User: Which part of the target does this binder cover? The target is a DUF756 domain-containing protein from Stenotrophomonas, possibly just one domain of it, and the binder is a 64-residue helical minibinder.

Target: MTRDAEALHLELRCDGAAAVLQVYDQLQLEAIPRRYTVSPGAVLRDTWNVDDERGYDLWLLGPNGFHRRYQGEAGAAPVQAALTRSGDEICLQLDNPDGRAVSVDVRPMAYPAHMPTRRVELPAGGRAEIRWAATPTSGWYDLEIVQTGASQRLAGRMENGRPGTTDPAMGTQAMVFHLG

Starting binder: GREREREKRREARRLLREIRRALMKRSPTIYEGSRFHNLETIAYDNPGDERLEKRLEELLEEVQ

Here is the predicted structure of the unmutated complex.
Amino acid sequence: MTRDAEALHLELRCDGAAAVLQVYDQLQLEAIPRRYTVSPGAVLRDTWNVDDERGYDLWLLGPNGFHRRYQGEAGAAPVQAALTRSGDEICLQLDNPDGRAVSVDVRPMAYPAHMPTRRVELPAGGRAEIRWAATPTSGWYDLEIVQTGASQRLAGRMENGRPGTTDPAMGTQAMVFHLG
Amino acid sequence: GREREREKRREARRLLREIRRALMKRSPTIYEGSRFHNLETIAYDNPGDERLEKRLEELLEEVQ
């Protein structure tokens, strides 16, 4: 029996001021975090190994409440999740890059009256969008995306840029790709 | 001197590990994540900060 090597690709970008992100491997508590400095307009990419038995568990922290967590089993095929904002609307884009259909549950970790609670069925290669108003939470969001064998937490604030305001966390995004 | 500074860095790293362990048991809030990020940043940028250890101990007690 042959086991395949598995890896997660992490993609980091920032549209506003530069951001420092820290990524902790929760399966290796004694390891120091990896640190990334993301310049505005740049895209940083890195690779994280997936343990054959324990899978992966990454906790990513940034400024201004930016928070991601990516958990899964070895062999998991997590959906790709990205957040955008246009005016007062926040959009969660979901892509299923896998060759199998997936059911994902999107649910609030905070602000339950103002965050989506939704089950989404995605065929192989499918895409979906979930939209909600940013104003009731002043752009703050905190939600979890759960599927068989994997979960993600997305928390932070989607600010709509204001003249004369300095916000070092504007436009910070992270995305994880599972290659196995 | 240098020995004391090395001891401070080791203790800060120990406290950060314990806080992180506690937070992961119960899904941290945005506020708890922000406090952890700020203190970890101080530990990285200014490990000699005189109040760092106390602030870490306070956070650990809050999240346990």

Model: It covers a face of strands and neighboring loops, where the target's Y24, W59 and L61 offer hydrophobic surface and its Q22, Q26 and R35 offer polar partners. All structures and binding outcomes here are computed, not measured.

User: Each round makes replacements in the working design, the best binder so far. Binder L52, in helix 3, has no steady target contact. Would L52->I bind more weakly or more strongly?

Model: More weakly, by prediction, so L52 stays. Isoleucine makes no steady contact either, leaving the loss unexplained, though its branched side chain may suit the helix less well.

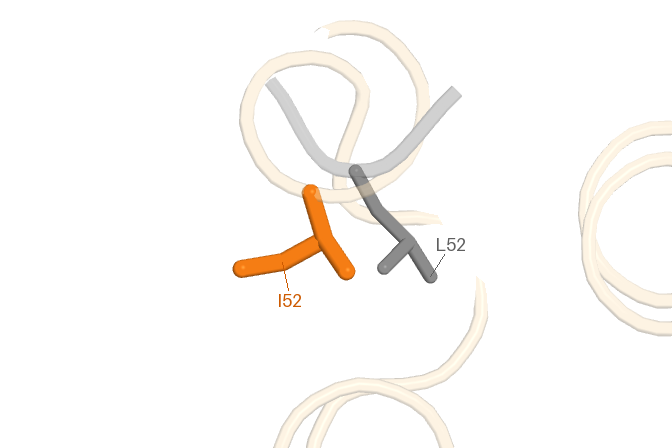
L52->I has no target residue close enough to draw; close-ups show the old side chain gray, the new one orange and target residues blue. Dashes in these pictures mark polar contacts in a single prediction; the description keeps to bonds found in a majority of the models.

User: L23, in helix 1, rests against target W59. Rate L23->F: helps, hurts, or neutral?

Model: Neutral in the model, so L23 stays. Phenylalanine keeps the W59 contact, and its backbone hydrogen-bonds to target R69. Binder R20 and M24 lose W59 while gaining other contacts, so the changes may cancel.

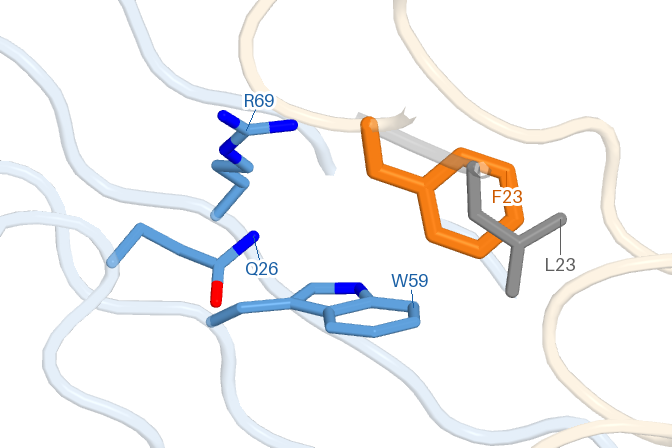
L23->F with target Q26, W59 and R69.

User: I30, in helix 2, nestles among target G65, W140, D142 and A155. Is I30->K a neutral change?

Model: No, it is predicted to be very detrimental, and is dropped. The binder has no reliable placement. This largely nonpolar site probably accommodates a charged side chain poorly, even with D142 nearby.

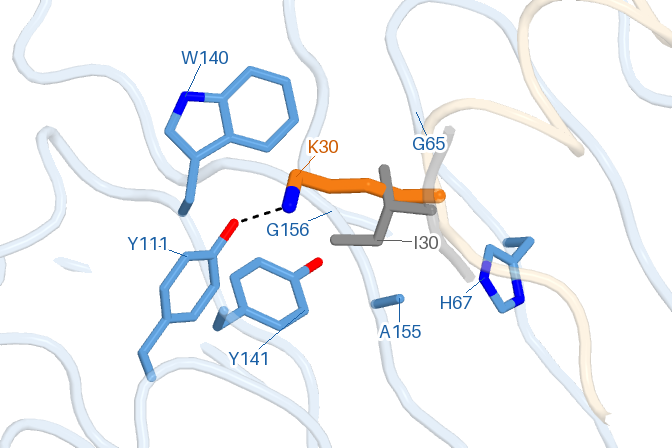
I30->K with target G65, H67, Y111, W140 and A155.

User: Loop residue P28 touches target W59, and its backbone hydrogen-bonds to target R153. T41, in helix 2, hydrogen-bonds to target Q22. Is P28->W/T41->Y a tighter or looser binder?

Model: Looser, as modelled, so neither is kept. Tryptophan retains proline's contacts and adds target H67 and R69, but tyrosine only grazes Q22, and binder S34 loses its bond to target G65. The lost hydrogen bonds may outweigh the added packing, though neither replacement can be blamed alone.

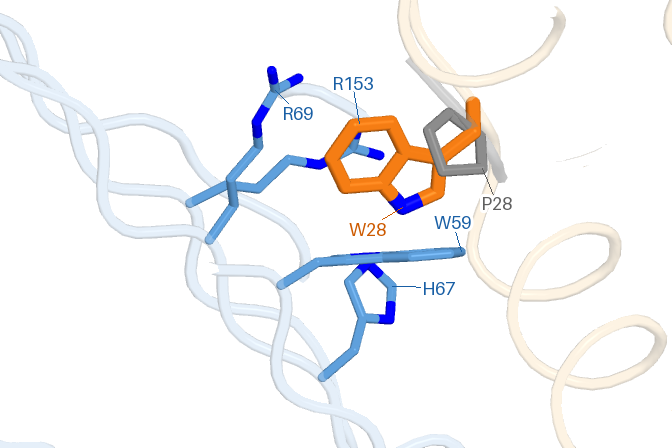
P28->W with target W59, H67, R69 and R153.

User: M24, in helix 1, lies against target Q26, W59 and R69, while I30 occupies the site by target W140. Does M24->S/I30->D weaken binding?

Model: Yes, the predicted binding is far weaker, and both are discarded. No dependable arrangement emerges. Serine offers less packing surface, and aspartate would bring negative charge near target D142. Their effects can't be separated, but the result fits a nonpolar preference at position 30.

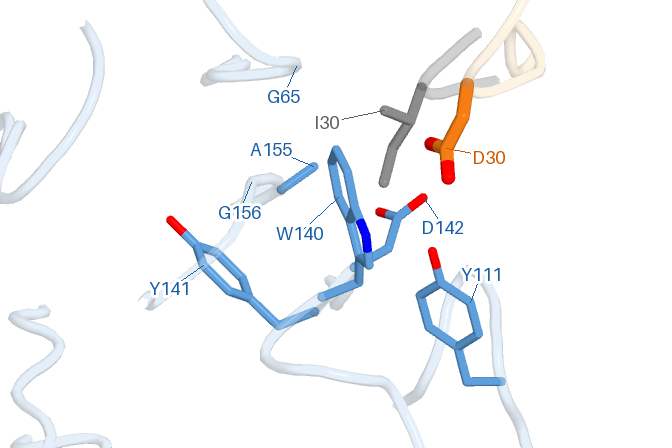
I30->D, laid onto the earlier design's pose, with target G65, W140, D142 and A155.

User: Suppose P28->D were introduced alone, replacing the proline that meets target W59 and R153. What would happen?

Model: Binding is expected to weaken sharply, so P28 stays. The model cannot place the binder with confidence. Aspartate probably makes a poor partner for W59's ring, and it also lacks proline's ability to stiffen the loop.

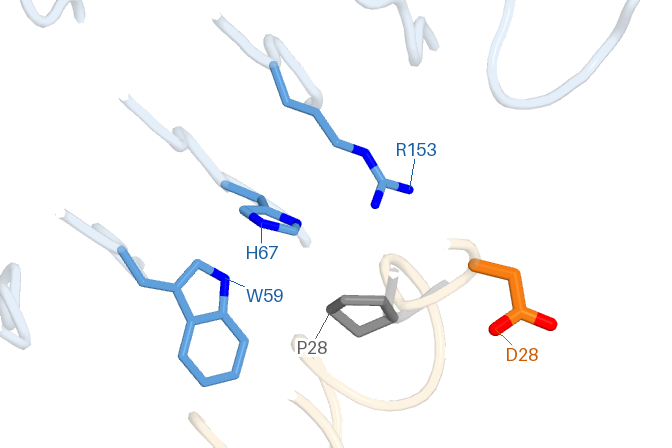
P28->D with target W59, H67 and R153.

User: R20, in helix 1, contacts target Y24, Q26, L29 and W59, hydrogen-bonding to Q26 and the L29 backbone. Would R20->G bind more weakly or more strongly?

Model: More weakly, the model suggests, so R20 remains. Glycine merely brushes Q26 and W59. Losing both arginine's long packing surface and its hydrogen-bond donors is the likely cost.

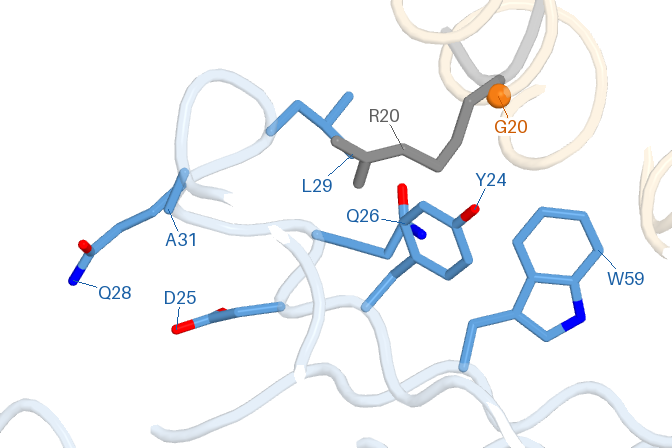
R20->G with target Y24, Q26, L29 and W59.

User: R17, also in helix 1, touches target L29 and forms a salt bridge with target E30. How does R17->I rate?

Model: Neutral by prediction, and not adopted. Isoleucine still touches E30 but gives up L29 and the salt bridge, while binder E40 gains a hydrogen bond to target Y24. The bridge seems dispensable, perhaps because water competes for both charges.

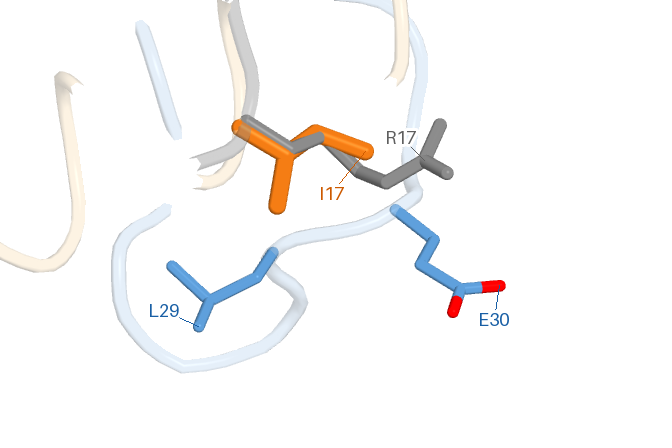
R17->I with target L29 and E30.

User: In helix 2, G33 hardly reaches target W59 and L61, and S34 hydrogen-bonds to the target's G65 backbone. Is G33->L/S34->D neutral?

Model: No, it is computed to be beneficial, and both enter the working design. Leucine settles against target W59, L61 and H67, plausibly filling space that glycine leaves empty. Aspartate hydrogen-bonds to the backbones of both N64 and G65, and a carboxylate suits a loop's amide groups. Either or both could supply the gain.

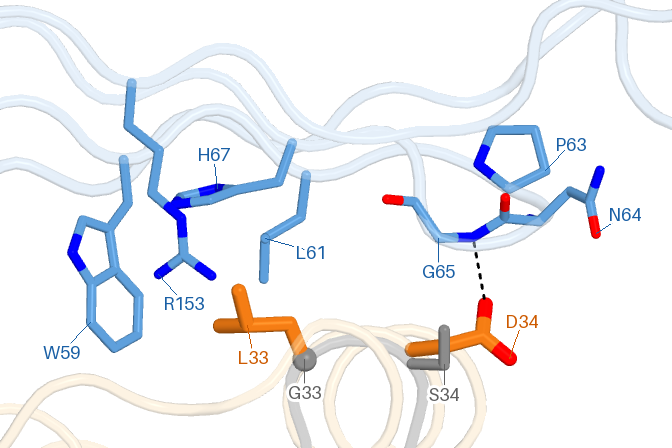
G33->L/S34->D with target W59, L61, N64, G65 and H67.

User: Y44, further along helix 2, leans on target R35. Relative to the new working design, is Y44->W tighter or looser?

Model: Tighter in the prediction, so it carries forward. Tryptophan keeps R35 and also reaches target I32, its larger ring probably covering more of this patch. Binder E40 now touches target P33, and binder R20 hydrogen-bonds to the target's A31 backbone.

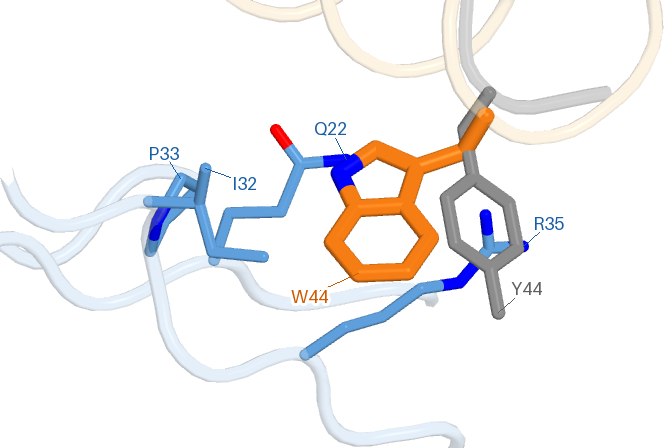
Y44->W with target Q22, I32, P33 and R35.

User: T41 still hydrogen-bonds to target Q22. Does T41->N make the binder weaker?

Model: No, modelled binding is about unchanged, and T41 stays. Asparagine keeps the Q22 bond and adds one to target R35. Either small polar residue seems adequate, and the extra bond brings no evident gain.

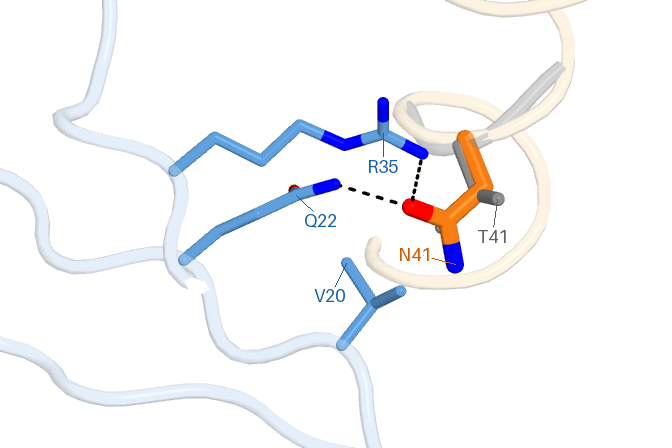
T41->N with target V20, Q22 and R35.

User: In the working design, R13 of helix 1 lies against target I32. What would R13->H do?

Model: It is expected to weaken binding greatly, and is set aside. Histidine finds no steady contact, and binder R20, E40 and T41 lose their links to target A31, P33 and Q22, respectively. Arginine's reach to I32 may steady this whole edge.

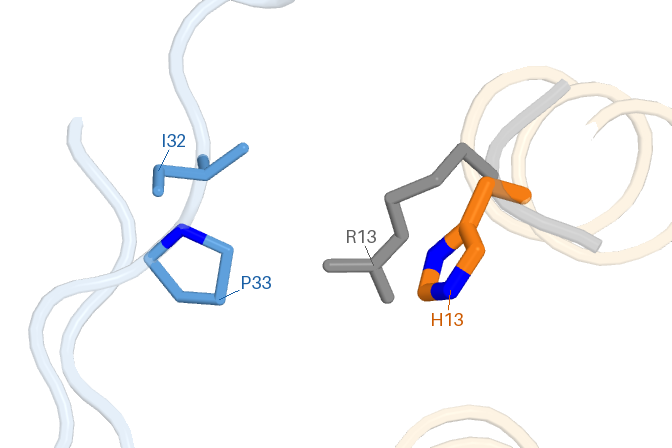
R13->H with target I32 and P33.

User: Would R13->K, at that same contact with target I32, bind more weakly or more strongly?

Model: More weakly in the model, though less drastically than histidine, so R13 stays. Lysine also fails to hold I32. The A31 and P33 links vanish again, and binder W44 loses I32. Positive charge alone seems insufficient; arginine's length and flat tip probably matter.

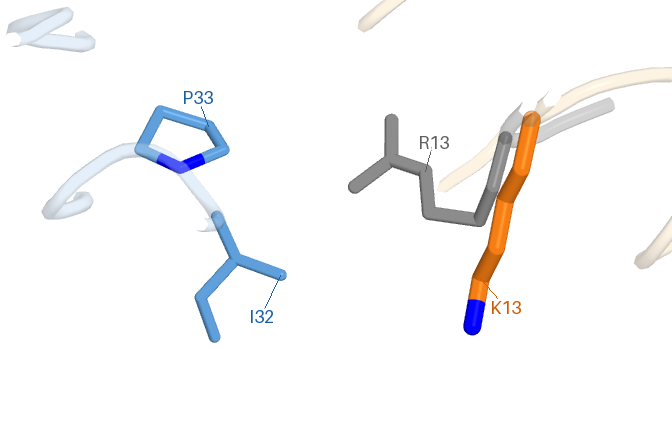
R13->K with target I32 and P33.

User: H37, in helix 2, now hydrogen-bonds to the target's V20 backbone and sits against its L61 and G62. Does H37->G help, hurt, or do neither?

Model: It hurts badly, by prediction, and is not kept. No trustworthy pose remains. Glycine removes the ring and its hydrogen bond, and may also loosen the helix.

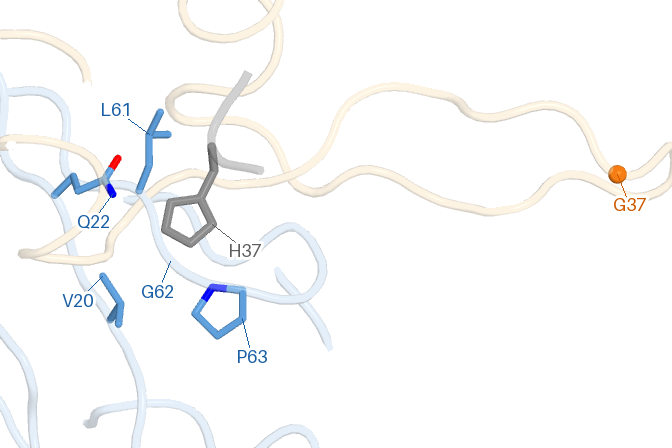
H37->G, laid onto the earlier design's pose, with target V20, Q22, L61, G62 and P63.

User: D45, in helix 2, forms a salt bridge with target R35. Is D45->G neutral?

Model: No, it is computed to be strongly detrimental, so D45 stays. The binder's position becomes uncertain. This salt bridge may matter more than R17's, although glycine could also destabilize the helix.

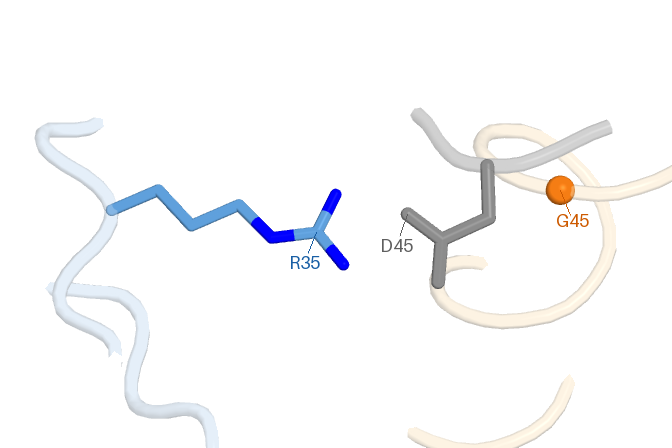
D45->G with target R35.

User: R20 now touches target Y24 and L29, and hydrogen-bonds to Q26 and the backbones of D25, L29 and A31. Is R20->Y tighter or looser?

Model: Far looser, as predicted, so arginine is retained. Tyrosine contacts target Y24, Q26, L29 and W59 and keeps the Q26 bond, but makes none of the backbone bonds. Binder L23, P28 and I30 also lose contacts. Together with the glycine result, this suggests the loop needs arginine's spread of donors, which bulk cannot replace.

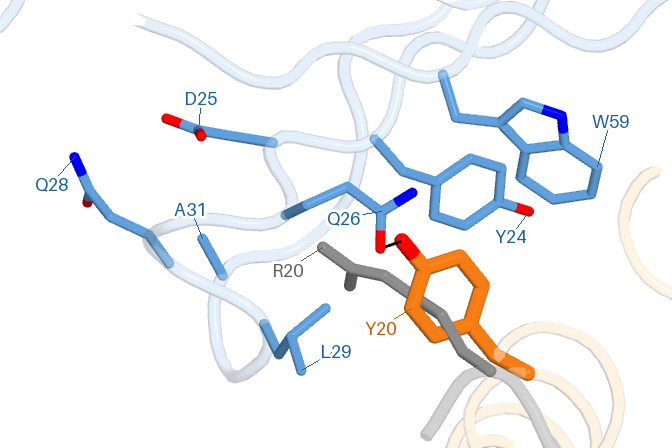
R20->Y with target Y24, D25, Q26, L29, A31 and W59.

User: H37 has its bond to the target's V20 backbone and its packing against L61 and G62. Does H37->Y weaken binding?

Model: No, predicted binding is stronger, and tyrosine joins the working design. It preserves those contacts and extends to target Q22 and P63, while binder R20 gains a bond to the target's Q28 backbone. A larger ring that still donates a hydrogen bond seems to fill the site better.

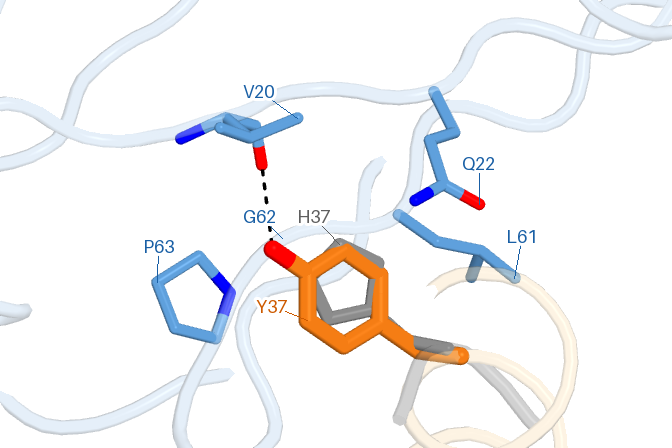
H37->Y with target V20, Q22, L61, G62 and P63.

User: Which design is best overall, and what does this target want?

Model: The best carries G33->L/S34->D/H37->Y/Y44->W. It is predicted to bind far better than the start, with a confidently modelled interface.

Final binder: GREREREKRREARRLLREIRRALMKRSPTIYELDRFYNLETIAWDNPGDERLEKRLEELLEEVQ

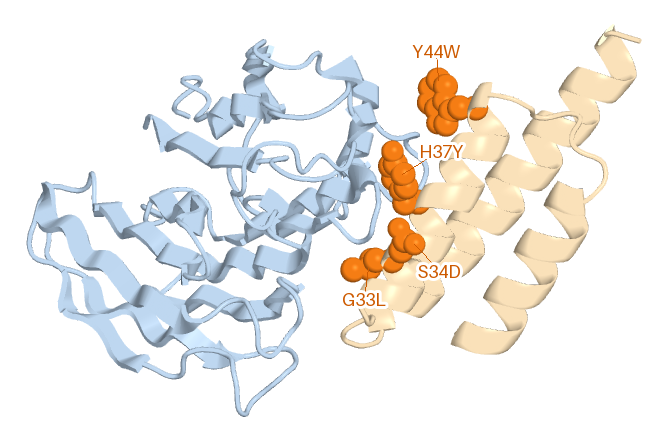
The final complex, with the target pale blue, the binder pale orange and side chains that differ from the start as orange spheres.

The predictions favor arginine at binder position 20 to hydrogen-bond along the target's D25 to A31 stretch, and at 13 to reach target I32. They favor nonpolar P28 and I30 against target W59 and W140, respectively, with L33 and D34 together covering target L61 and the N64 loop. Large aromatics suit the same helix: tyrosine at 37 by target V20, and tryptophan at 44 beside target R35, which pairs with binder D45.

Binder positions 17, 23 and 41 tolerate the single replacements tried there. The predictions argue against charge at 28 or 30, glycine at 20, 37 or 45, and trading away R13 or R20. Even L52, away from the interface, is best left as leucine rather than isoleucine.